Researcher: The target is a bacterial protein listed as a Tat (twin-arginine translocation) pathway signal sequence: MERRHFIKRAGAAVALAGVGGGVLAACSPPASNQENSQTSETQETSPSMQNNEVIAHYVLFWLNDGLSEQEVNDFTGFFEELKTIPGIKSLHYGRAAATHQRDVVDNSFTYNLLVYFDSMDEINVYETHPIHLAAIEKYSKFWNKVVVHDSVLKQAVV

The starting binder is a nanobody, numbered sequentially along its chain: EVQLVESGGGLVQAGESLRLSCAASGSNLSDYAVGWYRQPPGKQREGVAAILTSGRTGYAESVKGRFAISKANAKNTVYLQMNSLRPEDTAVYYCKVFEISKDYWGQGTQVTVSS

Modelled complex:
Amino acid sequence: MERRHFIKRAGAAVALAGVGGGVLAACSPPASNQENSQTSETQETSPSMQNNEVIAHYVLFWLNDGLSEQEVNDFTGFFEELKTIPGIKSLHYGRAAATHQRDVVDNSFTYNLLVYFDSMDEINVYETHPIHLAAIEKYSKFWNKVVVHDSVLKQAVV
Amino acid sequence: EVQLVESGGGLVQAGESLRLSCAASGSNLSDYAVGWYRQPPGKQREGVAAILTSGRTGYAESVKGRFAISKANAKNTVYLQMNSLRPEDTAVYYCKVFEISKDYWGQGTQVTVSS
């Protein structure tokens, strides 16, 4: 068996309570979100959203140093798996843009992911979906850091 | 070189059960997550269940409580027990192995649920 099997088994088995090898879904993937769901799972767990609002699930990935260019490109298979999950309004992913460097610009990530959902229920289904769980187990060995920002967006009139 | 063969599909009445099997060769299924997907007529393929290397399972909301995924490592086979079948479960069912270098899919097995 290859080193990949050892790493995959160790990552998955030692991991992590569920969502992912290290990190997925969050820097602290489970606790705060799931406890909120548990304590408020009755009619109060679904906060009211306005019709013009969406949930943005924005994720930054730092892949391991030492990956080959092919392995970095192969990581996009993770996003191609995620896009098959029902309930996604839109999904985009990519690399840092070569915009002008400024002190407030942090383009150190390898890939980002931006997923839109119409409701809290849909992002909750996404996070526990079997394909999400399986994809995390497969791909989590590729990254060493993940940062997640979840927000409710309103459309600004232009 | 991994090969996957699904079996156990067929025509059944609503409310009945089927058990699908996914037998693998060329890879040890205990080393990888395995998923079941389905493609309903005229629709995109969708994931329905997965079993992780730890044995943890997950289900799509539409099948939770009715479907159960399991594996028999000694037979290198993953099963999908499908209970309380509905016409909406009609699809071609595929298994998939989440292997690092390449995803492997079976050929599919047809499940048709009549009302």

How does it sit?

Modeller: All structures and binding outcomes here are predictions from modelled complexes, not measurements. The binder lies along the target's helix from P130 to F142. Its CDR2 residues A50, L52, T53 and R56 cover the stretch from P130 to E137, while A33 in CDR1 meets A134. In CDR3, F98 lies against A134, A135, K138 and E81, and I100 reaches K141 and F142. Binder K96 and D103 form salt bridges with target E81 and K138, respectively, and framework Y37 contacts I131 and E81.

Researcher: Binder L52 rests against target L133, A134 and E137. Is L52V favourable for binding?

Modeller: Yes, the prediction is strongly favourable, making this the best design so far. V52 keeps L133 and E137 but gives up A134. A shorter hydrophobic side chain probably fits more comfortably against the helix.

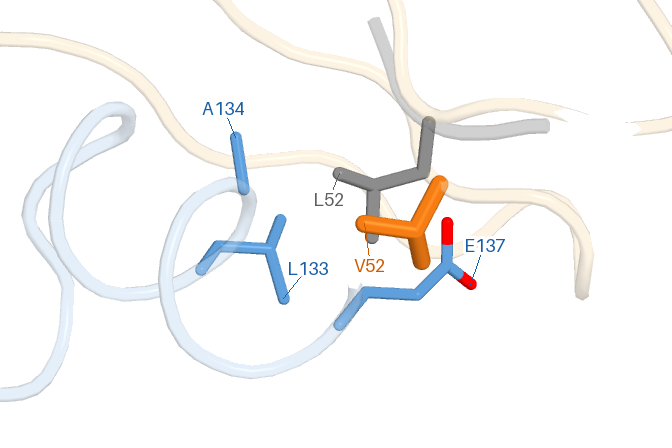
L52V beside L133, A134 and E137, with the old side chain gray, the new one orange and target residues blue. Each close-up shows one of several predicted models, with close polar atoms joined by dashes; only those that persist from model to model count as bonds in the text.

Researcher: Binder T53 lies against target E137, hydrogen bonding through both backbone and side chain. Does T53Y compromise binding relative to the best design so far?

Modeller: Yes, it is predicted to. Only the backbone bond survives. Threonine's hydroxyl sits close to the main chain, whereas tyrosine's is probably too far out to meet the carboxylate.

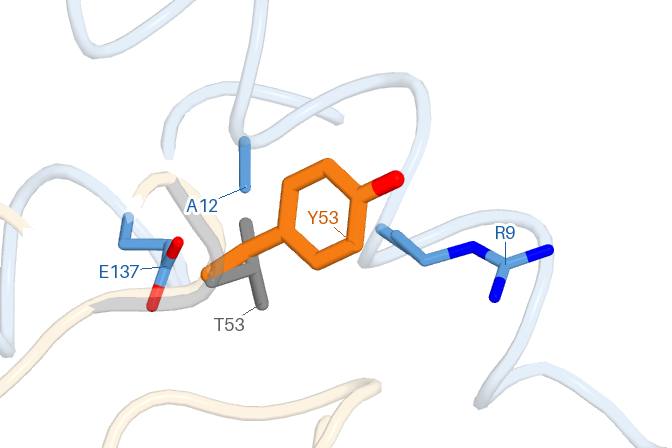
T53Y with target R9, A12 and E137, the old binder overlaid on the new pose.

Researcher: Y32, in the binder's CDR1, only grazes target E137. Would Y32M tighten or loosen the grip?

Modeller: Loosen it, by prediction. Methionine grazes E137 too, so the contacts don't explain the loss.

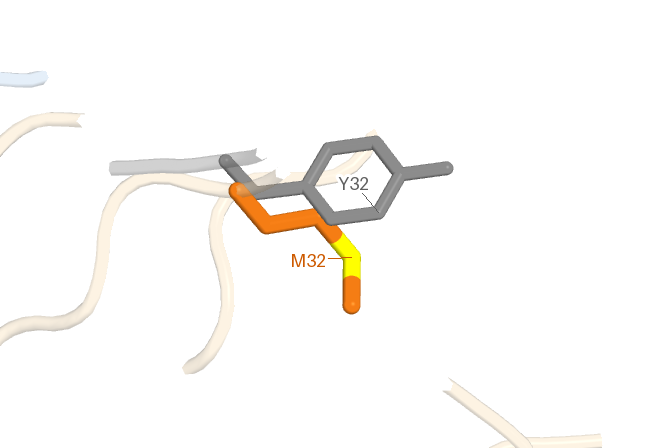
Y32M, with no target residue close enough to draw.

Researcher: Binder D103 pairs with target K138 but also sits near the like-charged E81. Sort D103E: stronger binder, weaker binder or no change?

Modeller: A weaker binder, as modelled. The salt bridge disappears while E81 stays close. The extra methylene seems to misplace the charge, keeping the repulsion without the attraction.

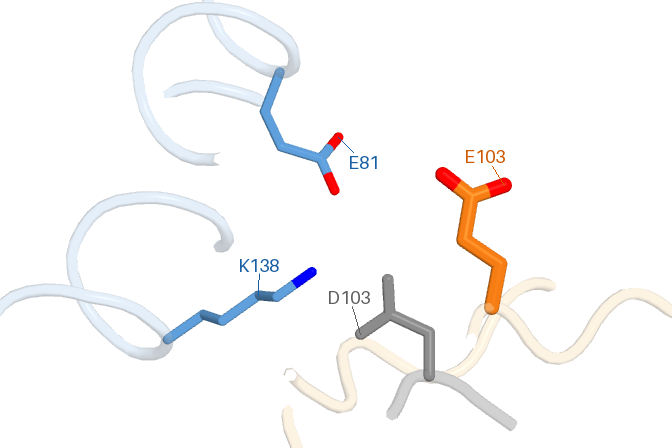
D103E with target E81 and K138.

Researcher: Binder V52 contacts target L133 and E137. Is V52Y a favourable change?

Modeller: No, it is computed to be very unfavourable, and no reliable pose emerges. An aromatic ring is probably too bulky where valine already does better than leucine.

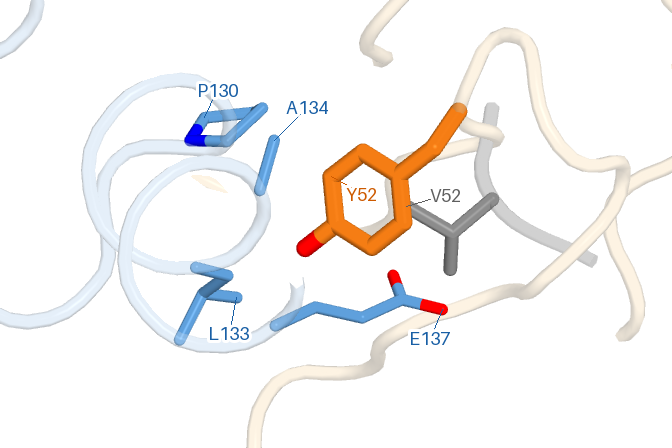
V52Y with target P130, L133, A134 and E137.

Researcher: V52L/F98P changes that same valine along with the binder ring lying against target A134 and K138. Does it compromise binding?

Modeller: Yes, severely in the prediction, with the binder's placement left uncertain. Leucine undoes the earlier gain, while proline removes the ring and may distort CDR3. This variant can't apportion the damage.

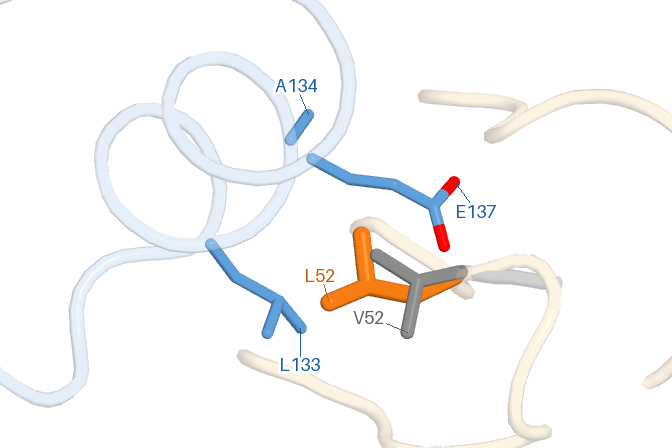
V52L with target L133, A134 and E137, the variant overlaid on the earlier pose.

Researcher: In the binder's CDR2, T57 brushes target L133, and Y59 brushes T128 and P130. Would T57S/Y59F tighten or loosen the grip?

Modeller: It is predicted to tighten it, so both mutations join L52V in the best design so far. S57 still brushes L133, and F59 only P130. Such faint contacts don't explain the gain or show which mutation supplies it.

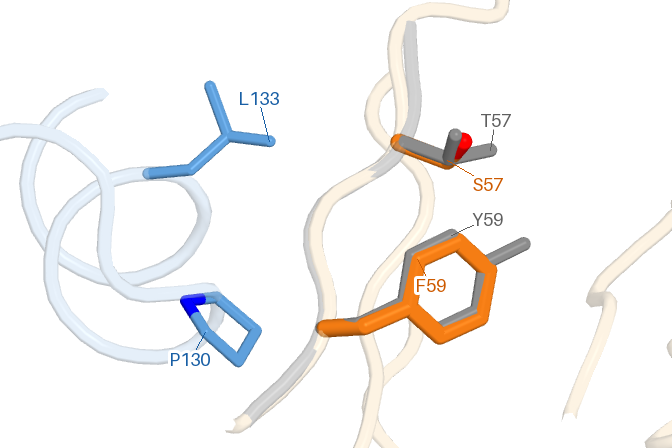
T57S/Y59F with target P130 and L133, the old binder overlaid on the new pose.

Researcher: Binder F59 has just that light contact with target P130. Is F59G stronger, weaker or unchanged?

Modeller: Much weaker, by prediction. Glycine stays near P130, and binder V52 and A60 gain contacts with A134 and H129, respectively. However, binder A33 loses a backbone hydrogen bond to E137 that the best design so far has. The ring may support the shape of CDR2, which flexible glycine would do poorly.

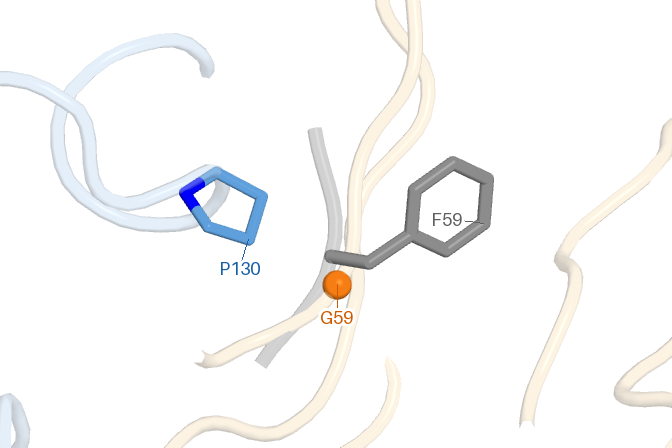
F59G with target P130.

Researcher: Binder S54 skims target E137, and R56 now only skims L133. Is S54I/R56I favourable?

Modeller: No, the predicted loss is large. The isoleucines make the same marginal contacts, and binder F98 loses its contact with A135. These probably exposed positions may prefer polar side chains, though neither mutation can be singled out.

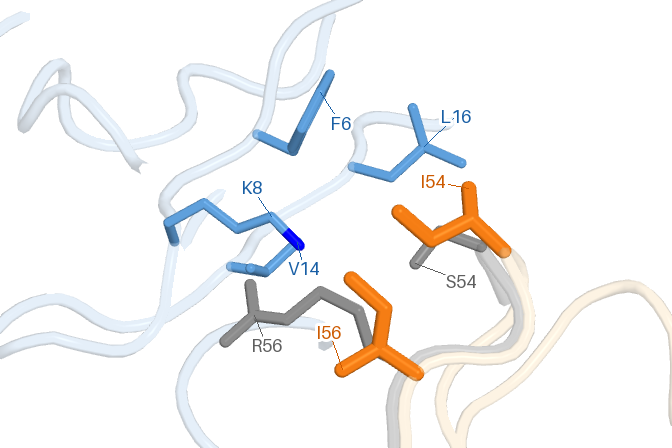
S54I/R56I with target F6, K8, V14 and L16, the old binder overlaid on the new pose.

Researcher: Binder D103 still bridges to target K138 beside E81. Does D103E compromise binding now that T57S/Y59F is present?

Modeller: Yes, and this time the computed loss is large. Again the bridge goes and E81 remains close. Binder I100 trades K141 for K138 and F142, and the bond from A33 to E137 breaks. Side-chain length appears to matter as well as charge.

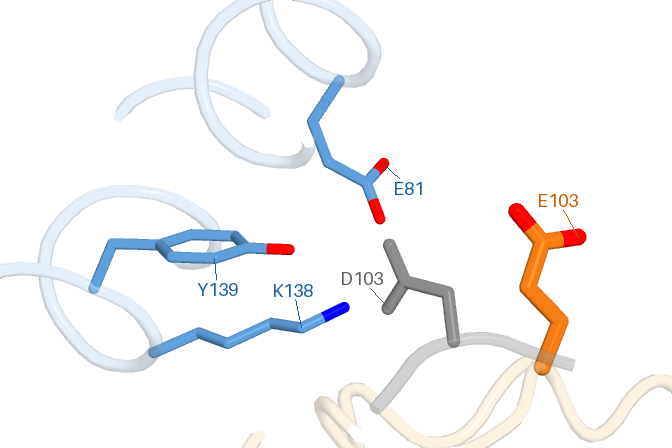
D103E with target E81, K138 and Y139.

Researcher: Binder F98 lies against target A134, A135 and K138. Would F98E tighten or loosen the grip?

Modeller: It is expected to loosen it greatly. Glutamate keeps only the packing with A134 and brings a negative charge near E81. Binder I100 gains F142, but K96 loses its salt bridge to E81, and A33 and E99 lose their backbone bonds to E137 and K138. Charge repulsion and the missing ring probably unsettle the whole area.

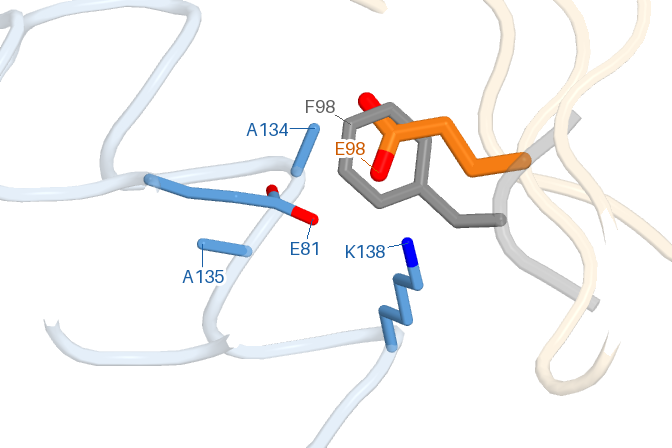
F98E with target E81, A134, A135 and K138.

Researcher: F59M/D103Y replaces the binder's ring near target P130 and its salt-bridge partner for K138. Stronger, weaker or no change?

Modeller: Far weaker in the prediction, without a trustworthy pose. Tyrosine can't form that salt bridge, which is a plausible cause, but methionine may contribute too.

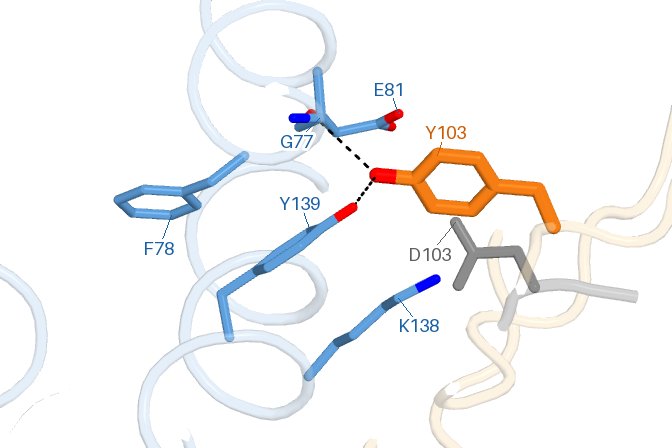
D103Y with target G77, F78, E81, K138 and Y139.

Researcher: Binder G58 lightly touches target P130 and L133. Is G58P favourable?

Modeller: It is predicted to be about neutral, so glycine stays. Proline makes fuller contact with both residues, perhaps offset by backbone strain. More contact need not mean a better design.

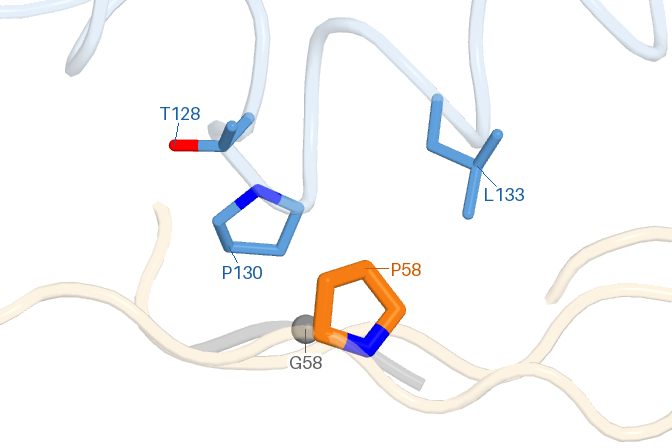
G58P with target T128, P130 and L133.

Researcher: Binder A50 sits against target P130. Does A50F compromise binding?

Modeller: Yes, heavily as modelled, and the complex has no dependable arrangement. With a methyl group already reaching P130, there is probably no room for a phenyl ring.

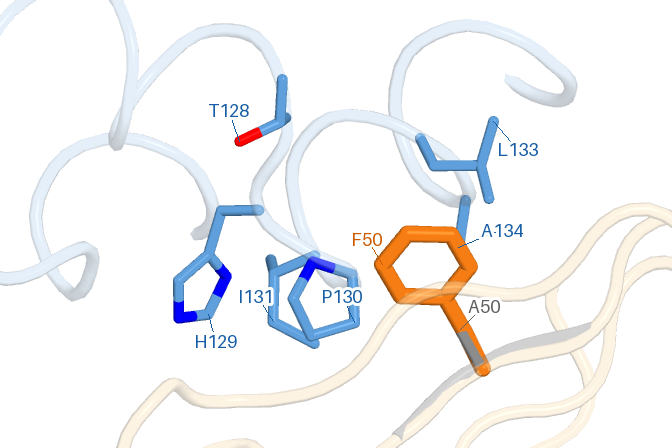
A50F with target T128, H129, P130, I131, L133 and A134, the variant overlaid on the earlier pose.

Researcher: Back to binder F98, against target A134, A135 and K138. Would F98K tighten or loosen the grip?

Modeller: The prediction is a much looser grip, with no convincing pose. Lysine could in principle pair with E81, but it would also be near K138 and lacks a flat hydrophobic face. With both charges faring badly, the ring seems to be what counts.

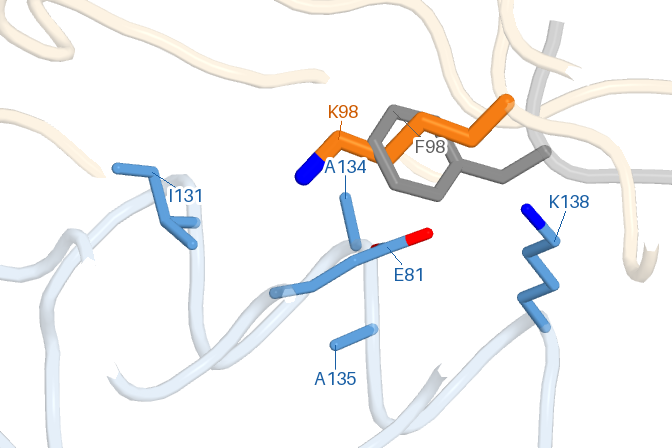
F98K with target E81, I131, A134, A135 and K138.

Researcher: D103K reverses the binder charge that pairs with target K138 near E81. Which way does it go: stronger, weaker or no change?

Modeller: Much weaker by prediction, and the pose is again unresolved. Any attraction to E81 probably fails to make up for turning the K138 bridge into a repulsion.

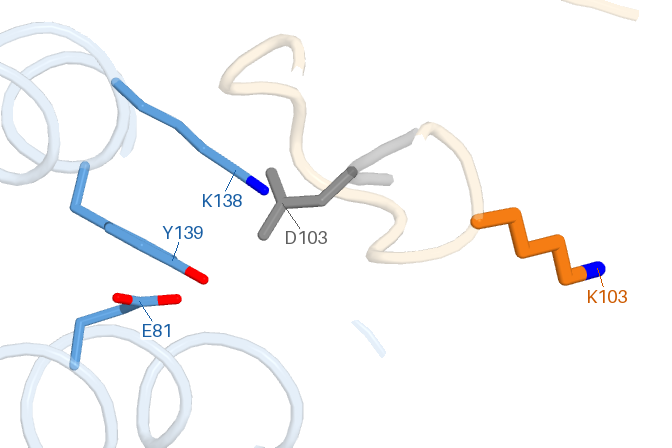
D103K with target E81, K138 and Y139, the variant overlaid on the earlier pose.

Researcher: Binder S57 brushes target L133. Is restoring threonine with S57T favourable?

Modeller: It is roughly neutral in the prediction, and serine stays. Threonine brushes L133 in the same way. Since this reversal costs nothing evident, Y59F probably supplied the gain from T57S/Y59F.

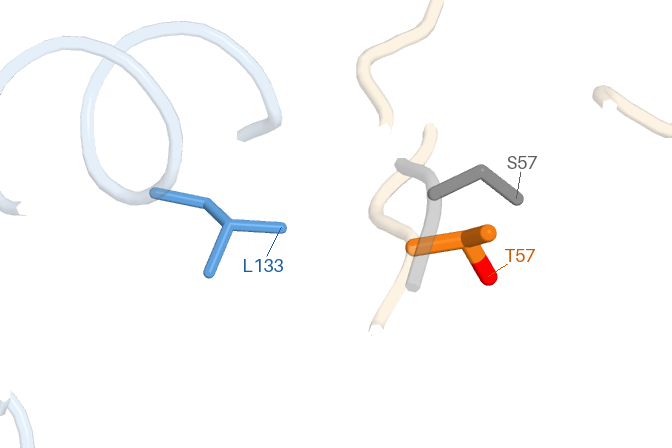
S57T with target L133.

Researcher: Does F98W, enlarging the binder ring against target A134, A135 and K138, compromise binding?

Modeller: No, it is a predicted improvement and is carried forward. Tryptophan gives up A135 but keeps A134 and K138 and adds a hydrogen bond to E81. Its indole likely suits the spot by combining an aromatic face with an NH donor for the carboxylate.

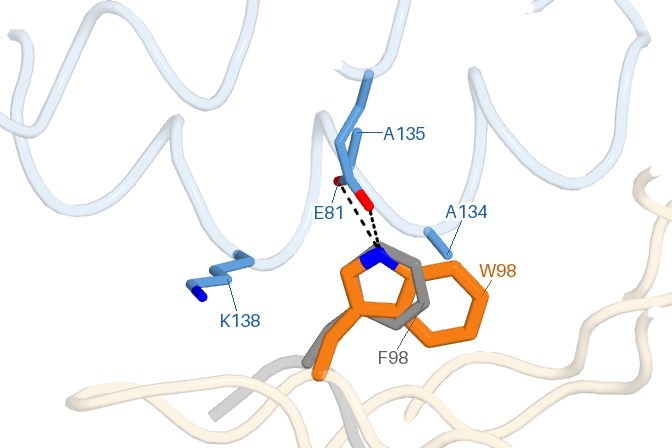
F98W with target E81, A134, A135 and K138.

Researcher: Which design is best overall?

Modeller: L52V/T57S/Y59F/F98W, which has a confidently modelled interface and is predicted to bind far better than the start: EVQLVESGGGLVQAGESLRLSCAASGSNLSDYAVGWYRQPPGKQREGVAAIVTSGRSGFAESVKGRFAISKANAKNTVYLQMNSLRPEDTAVYYCKVWEISKDYWGQGTQVTVSS

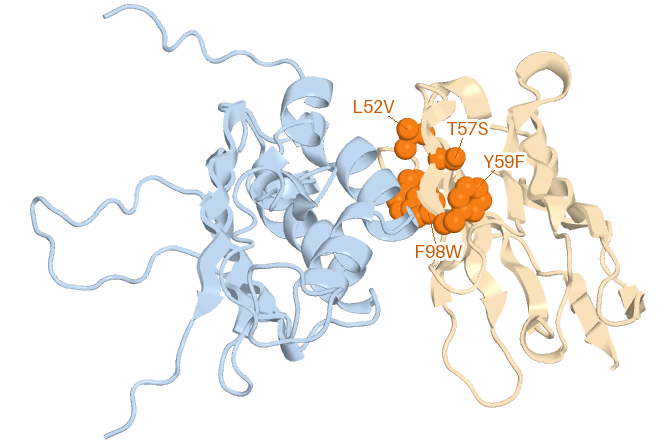
The final complex, target pale blue and binder pale orange, with side chains that differ from the start as orange spheres.

Researcher: What does this target want from a binder?

Modeller: The predictions favor small side chains against the target's helix: alanine at binder position 50 facing P130, and valine at 52 facing L133 and E137. They favor threonine at 53 for hydrogen bonding to E137, and an aromatic ring at 98 over A134 and K138, preferably tryptophan, which also bonds to E81. Position 103 does best with aspartate paired to K138. Binder K96 bridges to E81, I100 covers K141 and F142, and the backbones of A33 and E99 bond to E137 and K138, though those positions are not varied here.

At the rim, the predictions favor phenylalanine at 59 and keeping Y32, while serine or threonine serves at 57 and glycine or proline at 58. They argue against bulky rings at 50, 52 or 53, either charge at 98, a longer or positive side chain at 103, glycine at 59, and isoleucines at 54 and 56 together.